# Tuning an antibody Fv against a bacterial DUF4926 domain-containing protein

The target, a bacterial DUF4926 domain-containing protein or one domain of it, has this sequence: MIKELDTVVLIRDIREYGLASGDIGVVVYSYKNGDSYEVEFVTADGKTLAVLTLTSKEIRPMKNREILHVREIAEVI

The starting antibody Fv is: VH: QVQLVQSGAEVKKPGASVKVSCKAFGYTFTDYAIHWVRQAPGQGLEWVGWIRPDSGSTNYAQKFQGRVTMTRDTSISTAYMELSRLRSDDTAVYYCARATLLTHRLDIWGQGTMVTVSS VL: DIQMTQSPSSVSASVGDRVTIACRASESVLIRLNWYQQRPGKAPQLLIYAASRLGSGVPSRFSGSGSGTDFTLTINSLQPEDFATYYCQQNYKGLGTFGGGTKLEIK

Backbone model:
Amino acid sequence: MIKELDTVVLIRDIREYGLASGDIGVVVYSYKNGDSYEVEFVTADGKTLAVLTLTSKEIRPMKNREILHVREIAEVI
Amino acid sequence: QVQLVQSGAEVKKPGASVKVSCKAFGYTFTDYAIHWVRQAPGQGLEWVGWIRPDSGSTNYAQKFQGRVTMTRDTSISTAYMELSRLRSDDTAVYYCARATLLTHRLDIWGQGTMVTVSS
Amino acid sequence: DIQMTQSPSSVSASVGDRVTIACRASESVLIRLNWYQQRPGKAPQLLIYAASRLGSGVPSRFSGSGSGTDFTLTINSLQPEDFATYYCQQNYKGLGTFGGGTKLEIK
Repeated sequence: MIKELDTVVLIRDIREYGLASGDIGVVVYSYKNGDSYEVEFVTADGKTLAVLTLTSKEIRPMKNREILHVREIAEVI
Repeated sequence: QVQLVQSGAEVKKPGASVKVSCKAFGYTFTDYAIHWVRQAPGQGLEWVGWIRPDSGSTNYAQKFQGRVTMTRDTSISTAYMELSRLRSDDTAVYYCARATLLTHRLDIWGQGTMVTVSS
Repeated sequence: DIQMTQSPSSVSASVGDRVTIACRASESVLIRLNWYQQRPGKAPQLLIYAASRLGSGVPSRFSGSGSGTDFTLTINSLQPEDFATYYCQQNYKGLGTFGGGTKLEIK
């Protein structure tokens, strides 16, 4: 079960926001219905790339034996 | 063409209820939320709440909790807002607006429905 | 509830000017901040979402910035059609609170 402050993994691309399957986000708010979350995606320099309302159709928990991977996004602005 | 078409103007007495409809065209109704926003004459925008047409789930601004009911009929792609126990300060234009599910931005707005509450 | 405060409540400027409008949230909304334009007698139209992203068809003279509690809408090279009222809206945590609006008058 995904909870507030959990690290989650995208299971599909979200191209409008430059996000890809495998990208890591943090749950910043859990809705009471238990199937929707506000998820923040942050670059390594601490800037928020997106805050999206996601469900289990877009995210999953990290698995215990997963190693974190990094992906560089294209610079914008 | 994507659009939201609302029901016509209503005149009500204090204590009555009003039900405003909002019919969606040109997109898959259940893929977006519907928000309701009102604007009293000469005043700013006031958020009333939203409904998710796929589940029927709602969320209302605290001010309207207990007086507003939002519903939908997915077979005719139509959302409804019912406001009860009307009073004169409920006089406003009531808008429906489509919200994207990822960030809930209001990208398509209906034309507005004037509701006048007068004794 | 998260309260949204806009300033100024009105501004007068000339065509070609750069205008800024401020919006402050009573608590952090991260980047969940939208801007809408409402011309007299019309429904609002989306300008900016996610604090800084242009809505579809919005001219590039509009830009948004900020995060957390402090946000700015900027209009570069003001045009006559920009005469309108501008509203910020936070939509964090399933809410949709609007600011009080800023009326832009063109001299």

Antibody residues are labelled VH or VL, and residues without a chain label belong to the target. Numbering is sequential along each chain, not by an antibody scheme. All structures and outcomes here are computed predictions, plausible but untested by experiment.

The site combines β-strands with neighbouring loops. In the starting model, VL Leu30 and VL Ile31 of CDR-L1 cover a patch formed by Thr48, Ala50 and Val51, while VL Arg32 makes a salt bridge with Glu38. CDR-L3 lies against Val28, Tyr29 and Tyr31. In CDR-H3, VH Leu102 pairs its backbone with that of Thr53. Other CDR-H3 residues meet the loop bearing Glu16 and Tyr17, as do VL Tyr49 and VL Arg53.

Each round mutates the best design so far and is compared with it. Only improvements are carried forward.

## The light chain over the target's strands

Round 1 makes VL p.Ile31Met in CDR-L1, and the variant is predicted to bind worse. Isoleucine rests on Thr48, Ala50 and Val51, whereas methionine keeps only the first two. The heavy chain gains a few contacts elsewhere, but VH Thr103 and VH Arg105 lose their hydrogen bonds to Tyr17. A compact, branched side chain may suit this patch of small residues better than a long, flexible one.

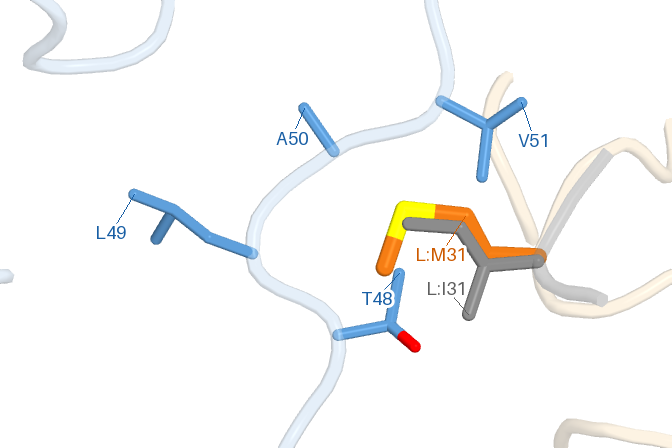
VL p.Ile31Met beside Thr48, Ala50 and Val51, with the old side chain in gray, the new one in orange and target residues in blue. Dashes in these pictures mark polar contacts in a single prediction; the text follows the consensus of the predictions, so the two can differ.

Round 2 combines VH p.Arg105Lys + VL p.Arg32His + VL p.Tyr92Trp and is far inferior by the score. Beforehand, VH Arg105 pairs with Glu16, VL Arg32 pairs with Glu38, and VL Tyr92 lies against Val28 and Glu38. The variant cannot be placed reliably on the target, so its contacts are unknown. A short, mostly neutral histidine would struggle to replace arginine in a salt bridge, but any of the three mutations could be responsible.

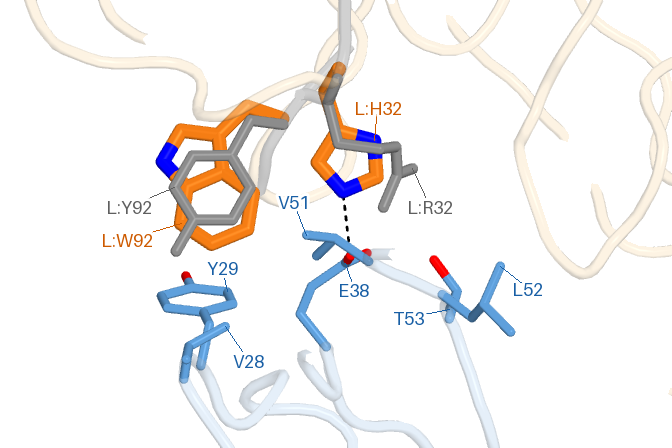
VL p.Arg32His + VL p.Tyr92Trp, with Val28, Glu38, Val51 and Thr53.

Round 3 introduces VL p.Asn91Thr in CDR-L3, which is predicted to bind better and is carried forward. Neither residue makes a lasting contact with the target, so contacts do not explain the gain. The β-branched threonine might help shape the loop that presents VL positions 92 to 94.

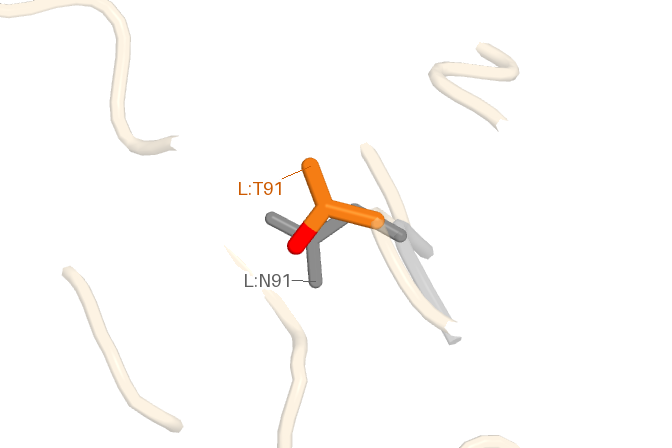
VL p.Asn91Thr, with no target residue near enough to show.

Round 4 tests VH p.Ser57Asp + VL p.Tyr92Phe + VL p.Leu95Thr. The result is superior by the score, and all three mutations are kept. VL Phe92 retains the tyrosine's contacts with Val28 and Glu38 and adds Val51, a reasonable fit for a ring without a polar hydroxyl. VH Asp57 in CDR-H2 just brushes Asn33, where serine had no stable contact, and VL position 95 stays off the target. The gain cannot be assigned to any one mutation.

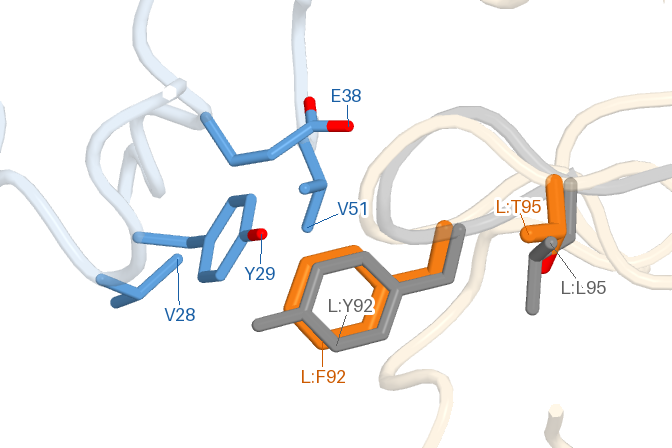
VL p.Tyr92Phe + VL p.Leu95Thr, with Val28, Tyr29, Glu38 and Val51.

## The heavy-chain loops and CDR-L3

In round 5, VH p.Leu102Val + VL p.Ile31Val + VL p.Lys93Trp is predicted to bind far worse. VH position 102 keeps its backbone bond to Thr53, but its side chain moves from Tyr17 to Leu52. VL position 31, which touches Thr48 and Ala50 in the best design so far, trades Ala50 for Val51. VL Trp93 still lies on Tyr29 but lacks the hydrogen bond that the lysine's backbone makes to Glu38. A new bond from the VL Phe92 backbone to Tyr31 evidently does not compensate for these combined changes.

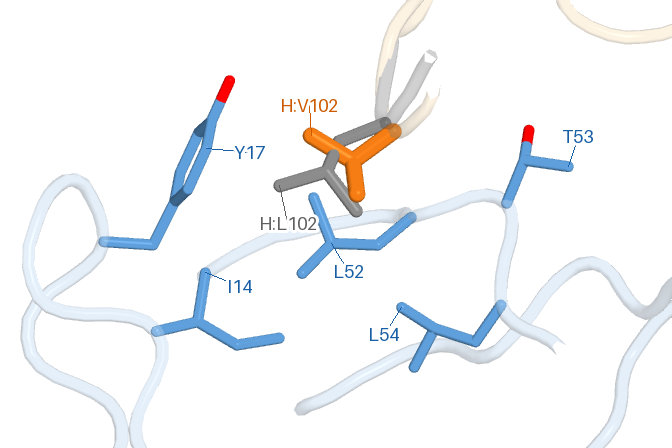
VH p.Leu102Val among Ile14, Tyr17, Leu52 and Thr53.

Round 6, VH p.Ser55Thr in CDR-H2, leaves the score about the same and is not kept. Neither side chain holds a contact with the target, so the extra methyl group probably has nothing to engage.

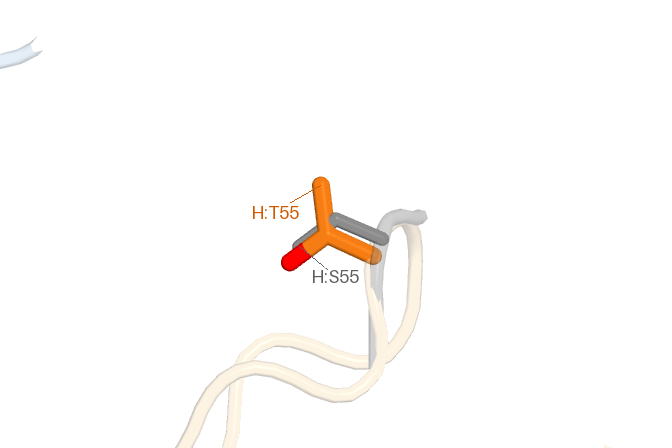
VH p.Ser55Thr, with no target residue within drawing range.

Round 7 makes VL p.Lys93Ile alone, and the design is inferior by the score. Contact with Tyr29 survives, but the backbone hydrogen bond to Glu38 disappears, as it does with tryptophan. A side chain can influence a bond that it does not itself make: flexible lysine may let the backbone settle in the necessary position, and its positive charge may also suit this acidic neighbourhood.

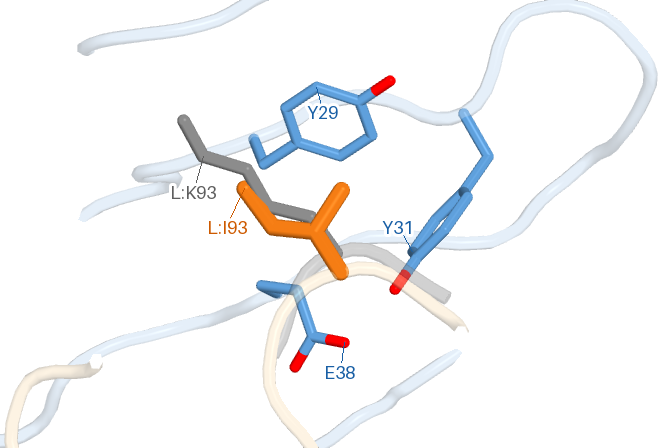
VL p.Lys93Ile beside Tyr29, Tyr31 and Glu38.

With VH p.Thr100Asn in round 8, predicted binding is essentially unchanged, and threonine stays. This CDR-H3 position has no persistent target contact in either form. Elsewhere, VH Leu102 and VH Thr103 let go of Tyr17 while VH Asp57 gains a hydrogen bond to Asn33. These shifts may offset one another or simply matter little.

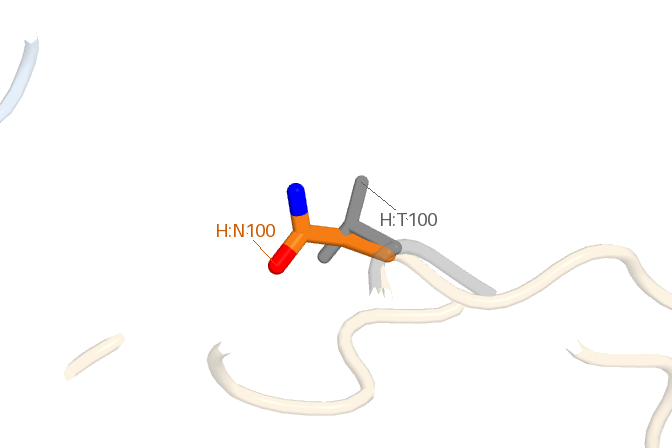
VH p.Thr100Asn, with no target residue close enough to appear.

Round 9 tries VH p.Arg52Ile in CDR-H2, which scores about level with the best design so far and is set aside. Replacing a charge with a hydrocarbon is a large chemical change, but neither residue steadily engages the target, which probably accounts for the tolerance.

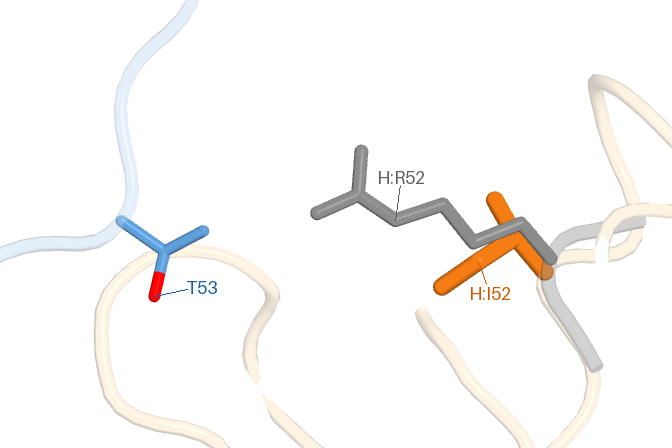
VH p.Arg52Ile, shown with Thr53.

## Around Glu16 and Tyr17

Round 10 brings together VH p.Asp57His + VL p.Arg53Tyr + VL p.Lys93Ile, and predicted binding is far worse. In CDR-L2, VL Tyr53 preserves the arginine's contact with Tyr17 but not its hydrogen bond to the Glu16 backbone. VH His57 gives up the slight contact with Asn33, and VL Ile93 again lacks the backbone bond to Glu38. The drop exceeds that of VL p.Lys93Ile alone, suggesting a further cost from one or both companions.

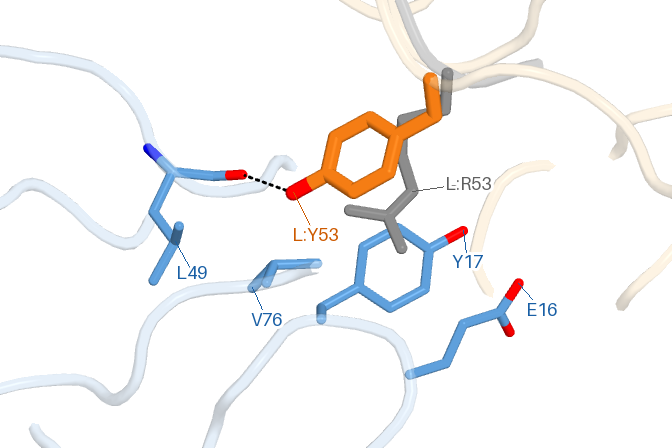
VL p.Arg53Tyr near Glu16, Tyr17 and Leu49.

Round 11 places VH p.Thr103Asp in CDR-H3. It is superior by the score and becomes the best design so far. Aspartate keeps the threonine's hydrogen bond to Tyr17, loses its packing against that ring, and brings a negative charge close to Glu16, which would normally be unfavorable.

Around it, VH Leu102 moves from Tyr17 to Ile14 and VH Asp57 forms a hydrogen bond to Asn33, while VH Arg105 and VL Tyr49 lose contact with Tyr17. A carboxylate is a good acceptor for a tyrosine hydroxyl, and leucine is a natural partner for Ile14. These features may outweigh the repulsion, although the contacts give no clear explanation.

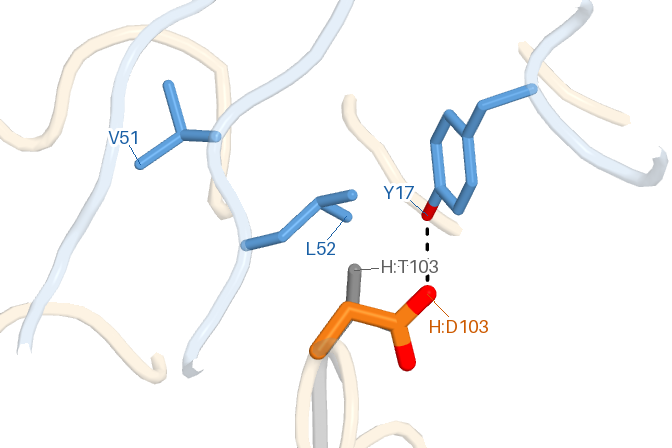
VH p.Thr103Asp with Tyr17, Val51 and Leu52.

Round 12 makes the framework mutation VL p.Tyr49Phe, which is predicted to bind about equally well and is not adopted. Removing the hydroxyl removes a hydrogen bond to Glu16, leaving the ring grazing Glu16 and Tyr17. VH Asp103 also no longer sits close to Glu16, so reduced repulsion may balance the lost bond.

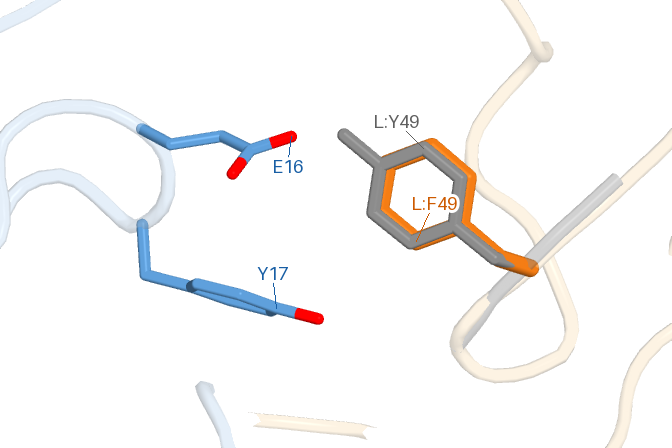
VL p.Tyr49Phe beside Glu16 and Tyr17.

## The light-chain CDRs from Glu38 to Tyr17

Round 13 applies VL p.Arg32Tyr + VL p.Lys93Thr + VL p.Gly94Trp, giving a design far inferior by the score. In the best design so far, VL Arg32 pairs with Glu38, lies against Val51, and hydrogen-bonds to Thr53 and the Val51 backbone. The backbones of VL Lys93 and VL Gly94 bond to Glu38 and Tyr31, respectively. No dependable arrangement of the complex emerges for the variant. Removing two positive charges near Glu38 and putting a bulky ring in place of glycine are both plausible causes.

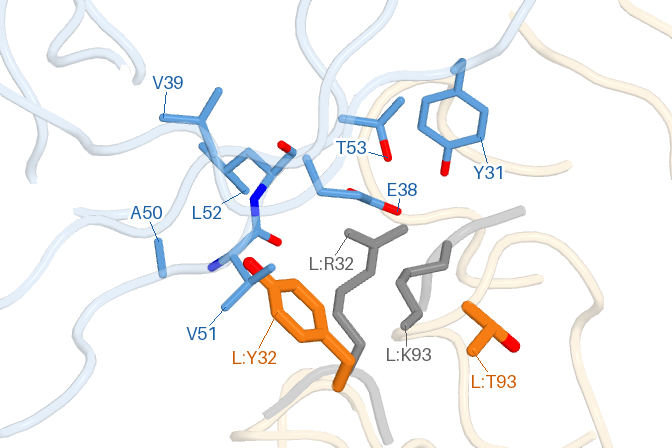
VL p.Arg32Tyr + VL p.Lys93Thr laid onto the earlier design's pose, with Tyr31, Glu38, Val51 and Thr53.

In round 14, VL p.Arg32Asn + VL p.Arg53Pro + VL p.Lys93Ile is predicted to bind worse. The short VL Asn32 still touches Val51 but makes none of the arginine's polar interactions. VL Pro53 leaves Glu16 and Tyr17, and VL Ile93 loses the backbone bond to Glu38. New contacts from VH His104 to Thr53 and from VH Asp103 to Tyr17 may soften the damage. Since VL p.Lys93Ile is already inferior alone, the cost of losing VL Arg32 remains uncertain.

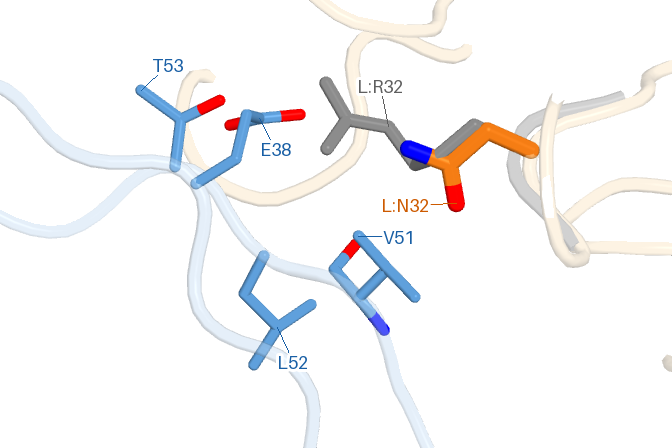
VL p.Arg32Asn with Glu38, Val51, Leu52 and Thr53.

Round 15 tests VL p.Arg53Asp, and the score hardly moves, so arginine remains. Aspartate only skims Tyr17 and loses the bond to the Glu16 backbone, and the bond from VL Tyr49 to Glu16 goes too. Tolerance of a charge reversal suggests that these contacts contribute little overall. A hydrogen bond seen in a model is not necessarily one the interface depends on.

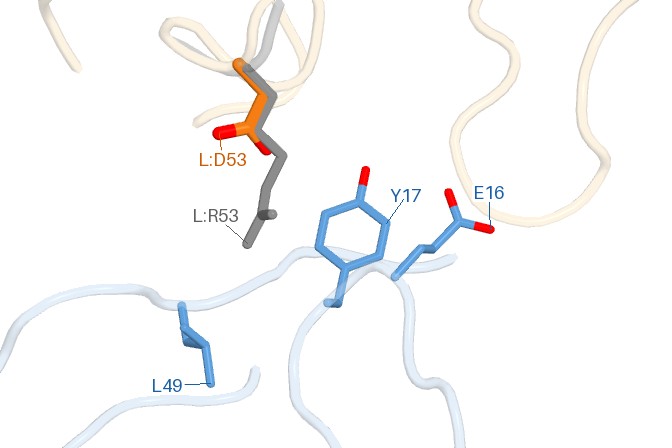
VL p.Arg53Asp near Glu16, Tyr17 and Leu49.

Round 16 joins VL p.Leu30Asn + VL p.Arg53Thr + VL p.Lys93Ile and comes out inferior by the score. VL Asn30 keeps the leucine's contact with Val51 and adds a hydrogen bond to Glu40, while VL Thr53 disengages from Glu16 and Tyr17. VL Ile93 stays on Tyr29, with its backbone now bonding to Tyr31 instead of Glu38. Given round 7, the loss of lysine could be enough to explain the result.

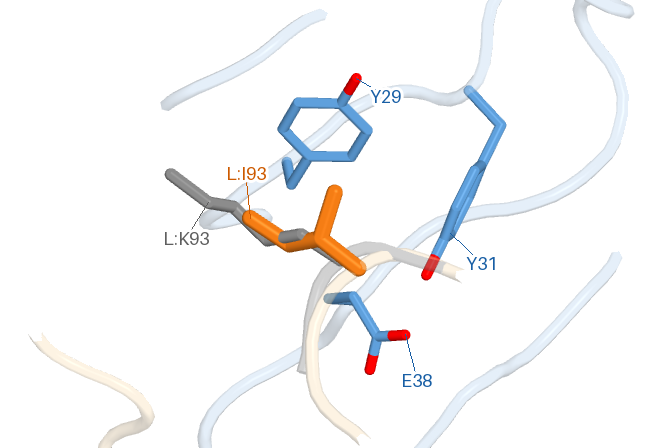
VL p.Lys93Ile with Tyr29, Tyr31 and Glu38.

For round 17, the mutations are VL p.Tyr49Phe + VL p.Arg53Ser + VL p.Phe92Pro, and the variant is predicted to bind far worse. The first two remove hydrogen bonds to Glu16, losses that are tolerated in rounds 12 and 15. Proline gives up all of the phenylalanine's contacts with Val28, Glu38 and Val51, and the neighbouring VL Lys93 loses its backbone bond to Glu38. Proline is therefore the likeliest cause, since it both removes the aromatic ring and constrains the backbone, though it is not tested alone.

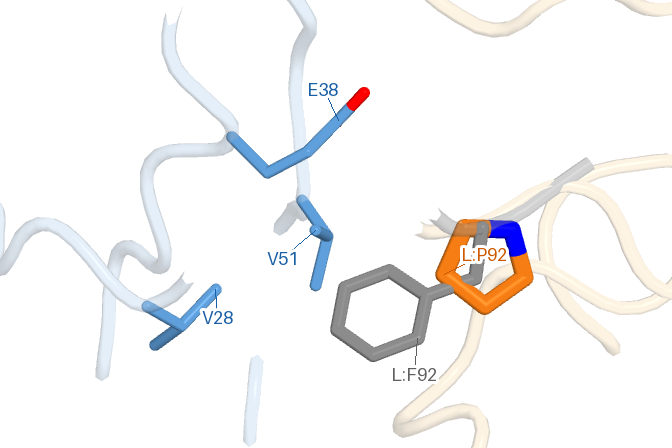
VL p.Phe92Pro beside Val28, Glu38 and Val51.

Round 18 makes VH p.His104Ser + VL p.Leu30Asn + VL p.Phe92Tyr, with no appreciable change in predicted binding, and is not carried forward. VH Ser104 drops the histidine's faint contact with Thr53. VL Asn30 again bonds to Glu40 while touching Val51, though VL Ile31 slips off Val51. VL Tyr92 holds Val28 and Val51 but not Glu38. In this combination, tyrosine appears to be an adequate substitute for phenylalanine.

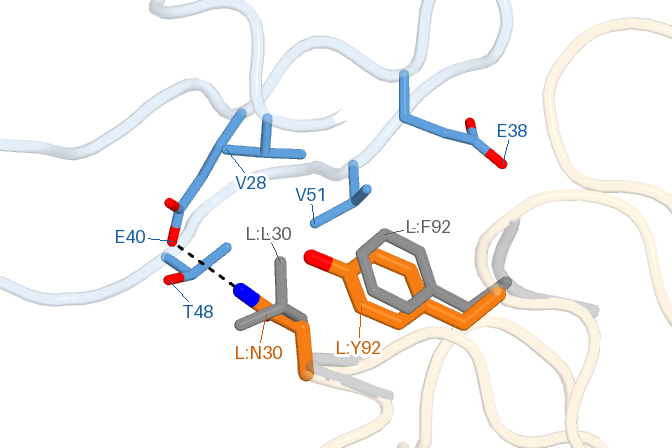
VL p.Phe92Tyr + VL p.Leu30Asn, with Val28, Glu38, Glu40 and Val51.

## The whole interface

The best design overall comes from round 11 and is predicted to bind far better than the start, with a confidently modelled interface. It carries VH p.Ser57Asp + VH p.Thr103Asp + VL p.Asn91Thr + VL p.Tyr92Phe + VL p.Leu95Thr.

Its sequence is: VH: QVQLVQSGAEVKKPGASVKVSCKAFGYTFTDYAIHWVRQAPGQGLEWVGWIRPDSGDTNYAQKFQGRVTMTRDTSISTAYMELSRLRSDDTAVYYCARATLLDHRLDIWGQGTMVTVSS VL: DIQMTQSPSSVSASVGDRVTIACRASESVLIRLNWYQQRPGKAPQLLIYAASRLGSGVPSRFSGSGSGTDFTLTINSLQPEDFATYYCQQTFKGTGTFGGGTKLEIK

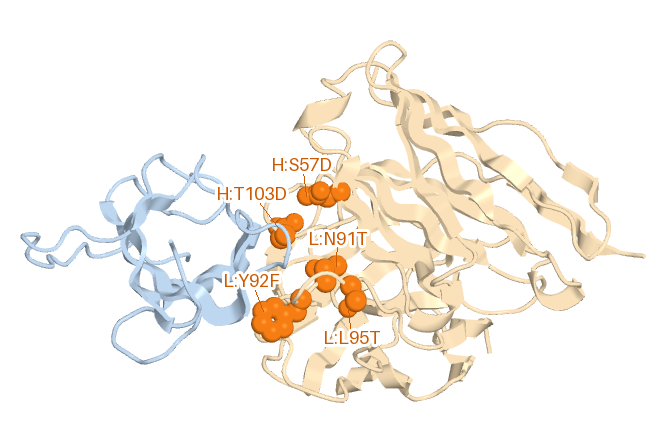
The whole final complex, with the target in pale blue, the antibody in pale orange and side chains that differ from the start as orange spheres.

The predictions favor a binder whose light chain covers the strand surface around Glu38 and Val51. They favor lysine at VL 93, lying on Tyr29 with its backbone bonded to Glu38, and isoleucine over methionine at VL 31. Evidence from combined mutations also supports phenylalanine or tyrosine at VL 92, arginine at VL 32 to link Glu38, Val51 and Thr53, and keeping glycine at VL 94 beside Tyr31.

In CDR-H3, the favored arrangement has VH Leu102 against Ile14 with its backbone paired to Thr53, VH Asp103 bonded to Tyr17, and VH Arg105 paired with Glu16. VH Asp103 and VL Thr91 each improve predicted binding as single mutations, the latter without a direct contact. VH Asp57 and VL Thr95 are supported only together with VL Phe92.

The substitutions tried singly at VH 52, 55 and 100 and at VL 49 and 53 make little difference. The predictions argue against isoleucine at VL 93 and methionine at VL 31, and against combinations that put proline at VL 92 or strip the positive side chains from around Glu38.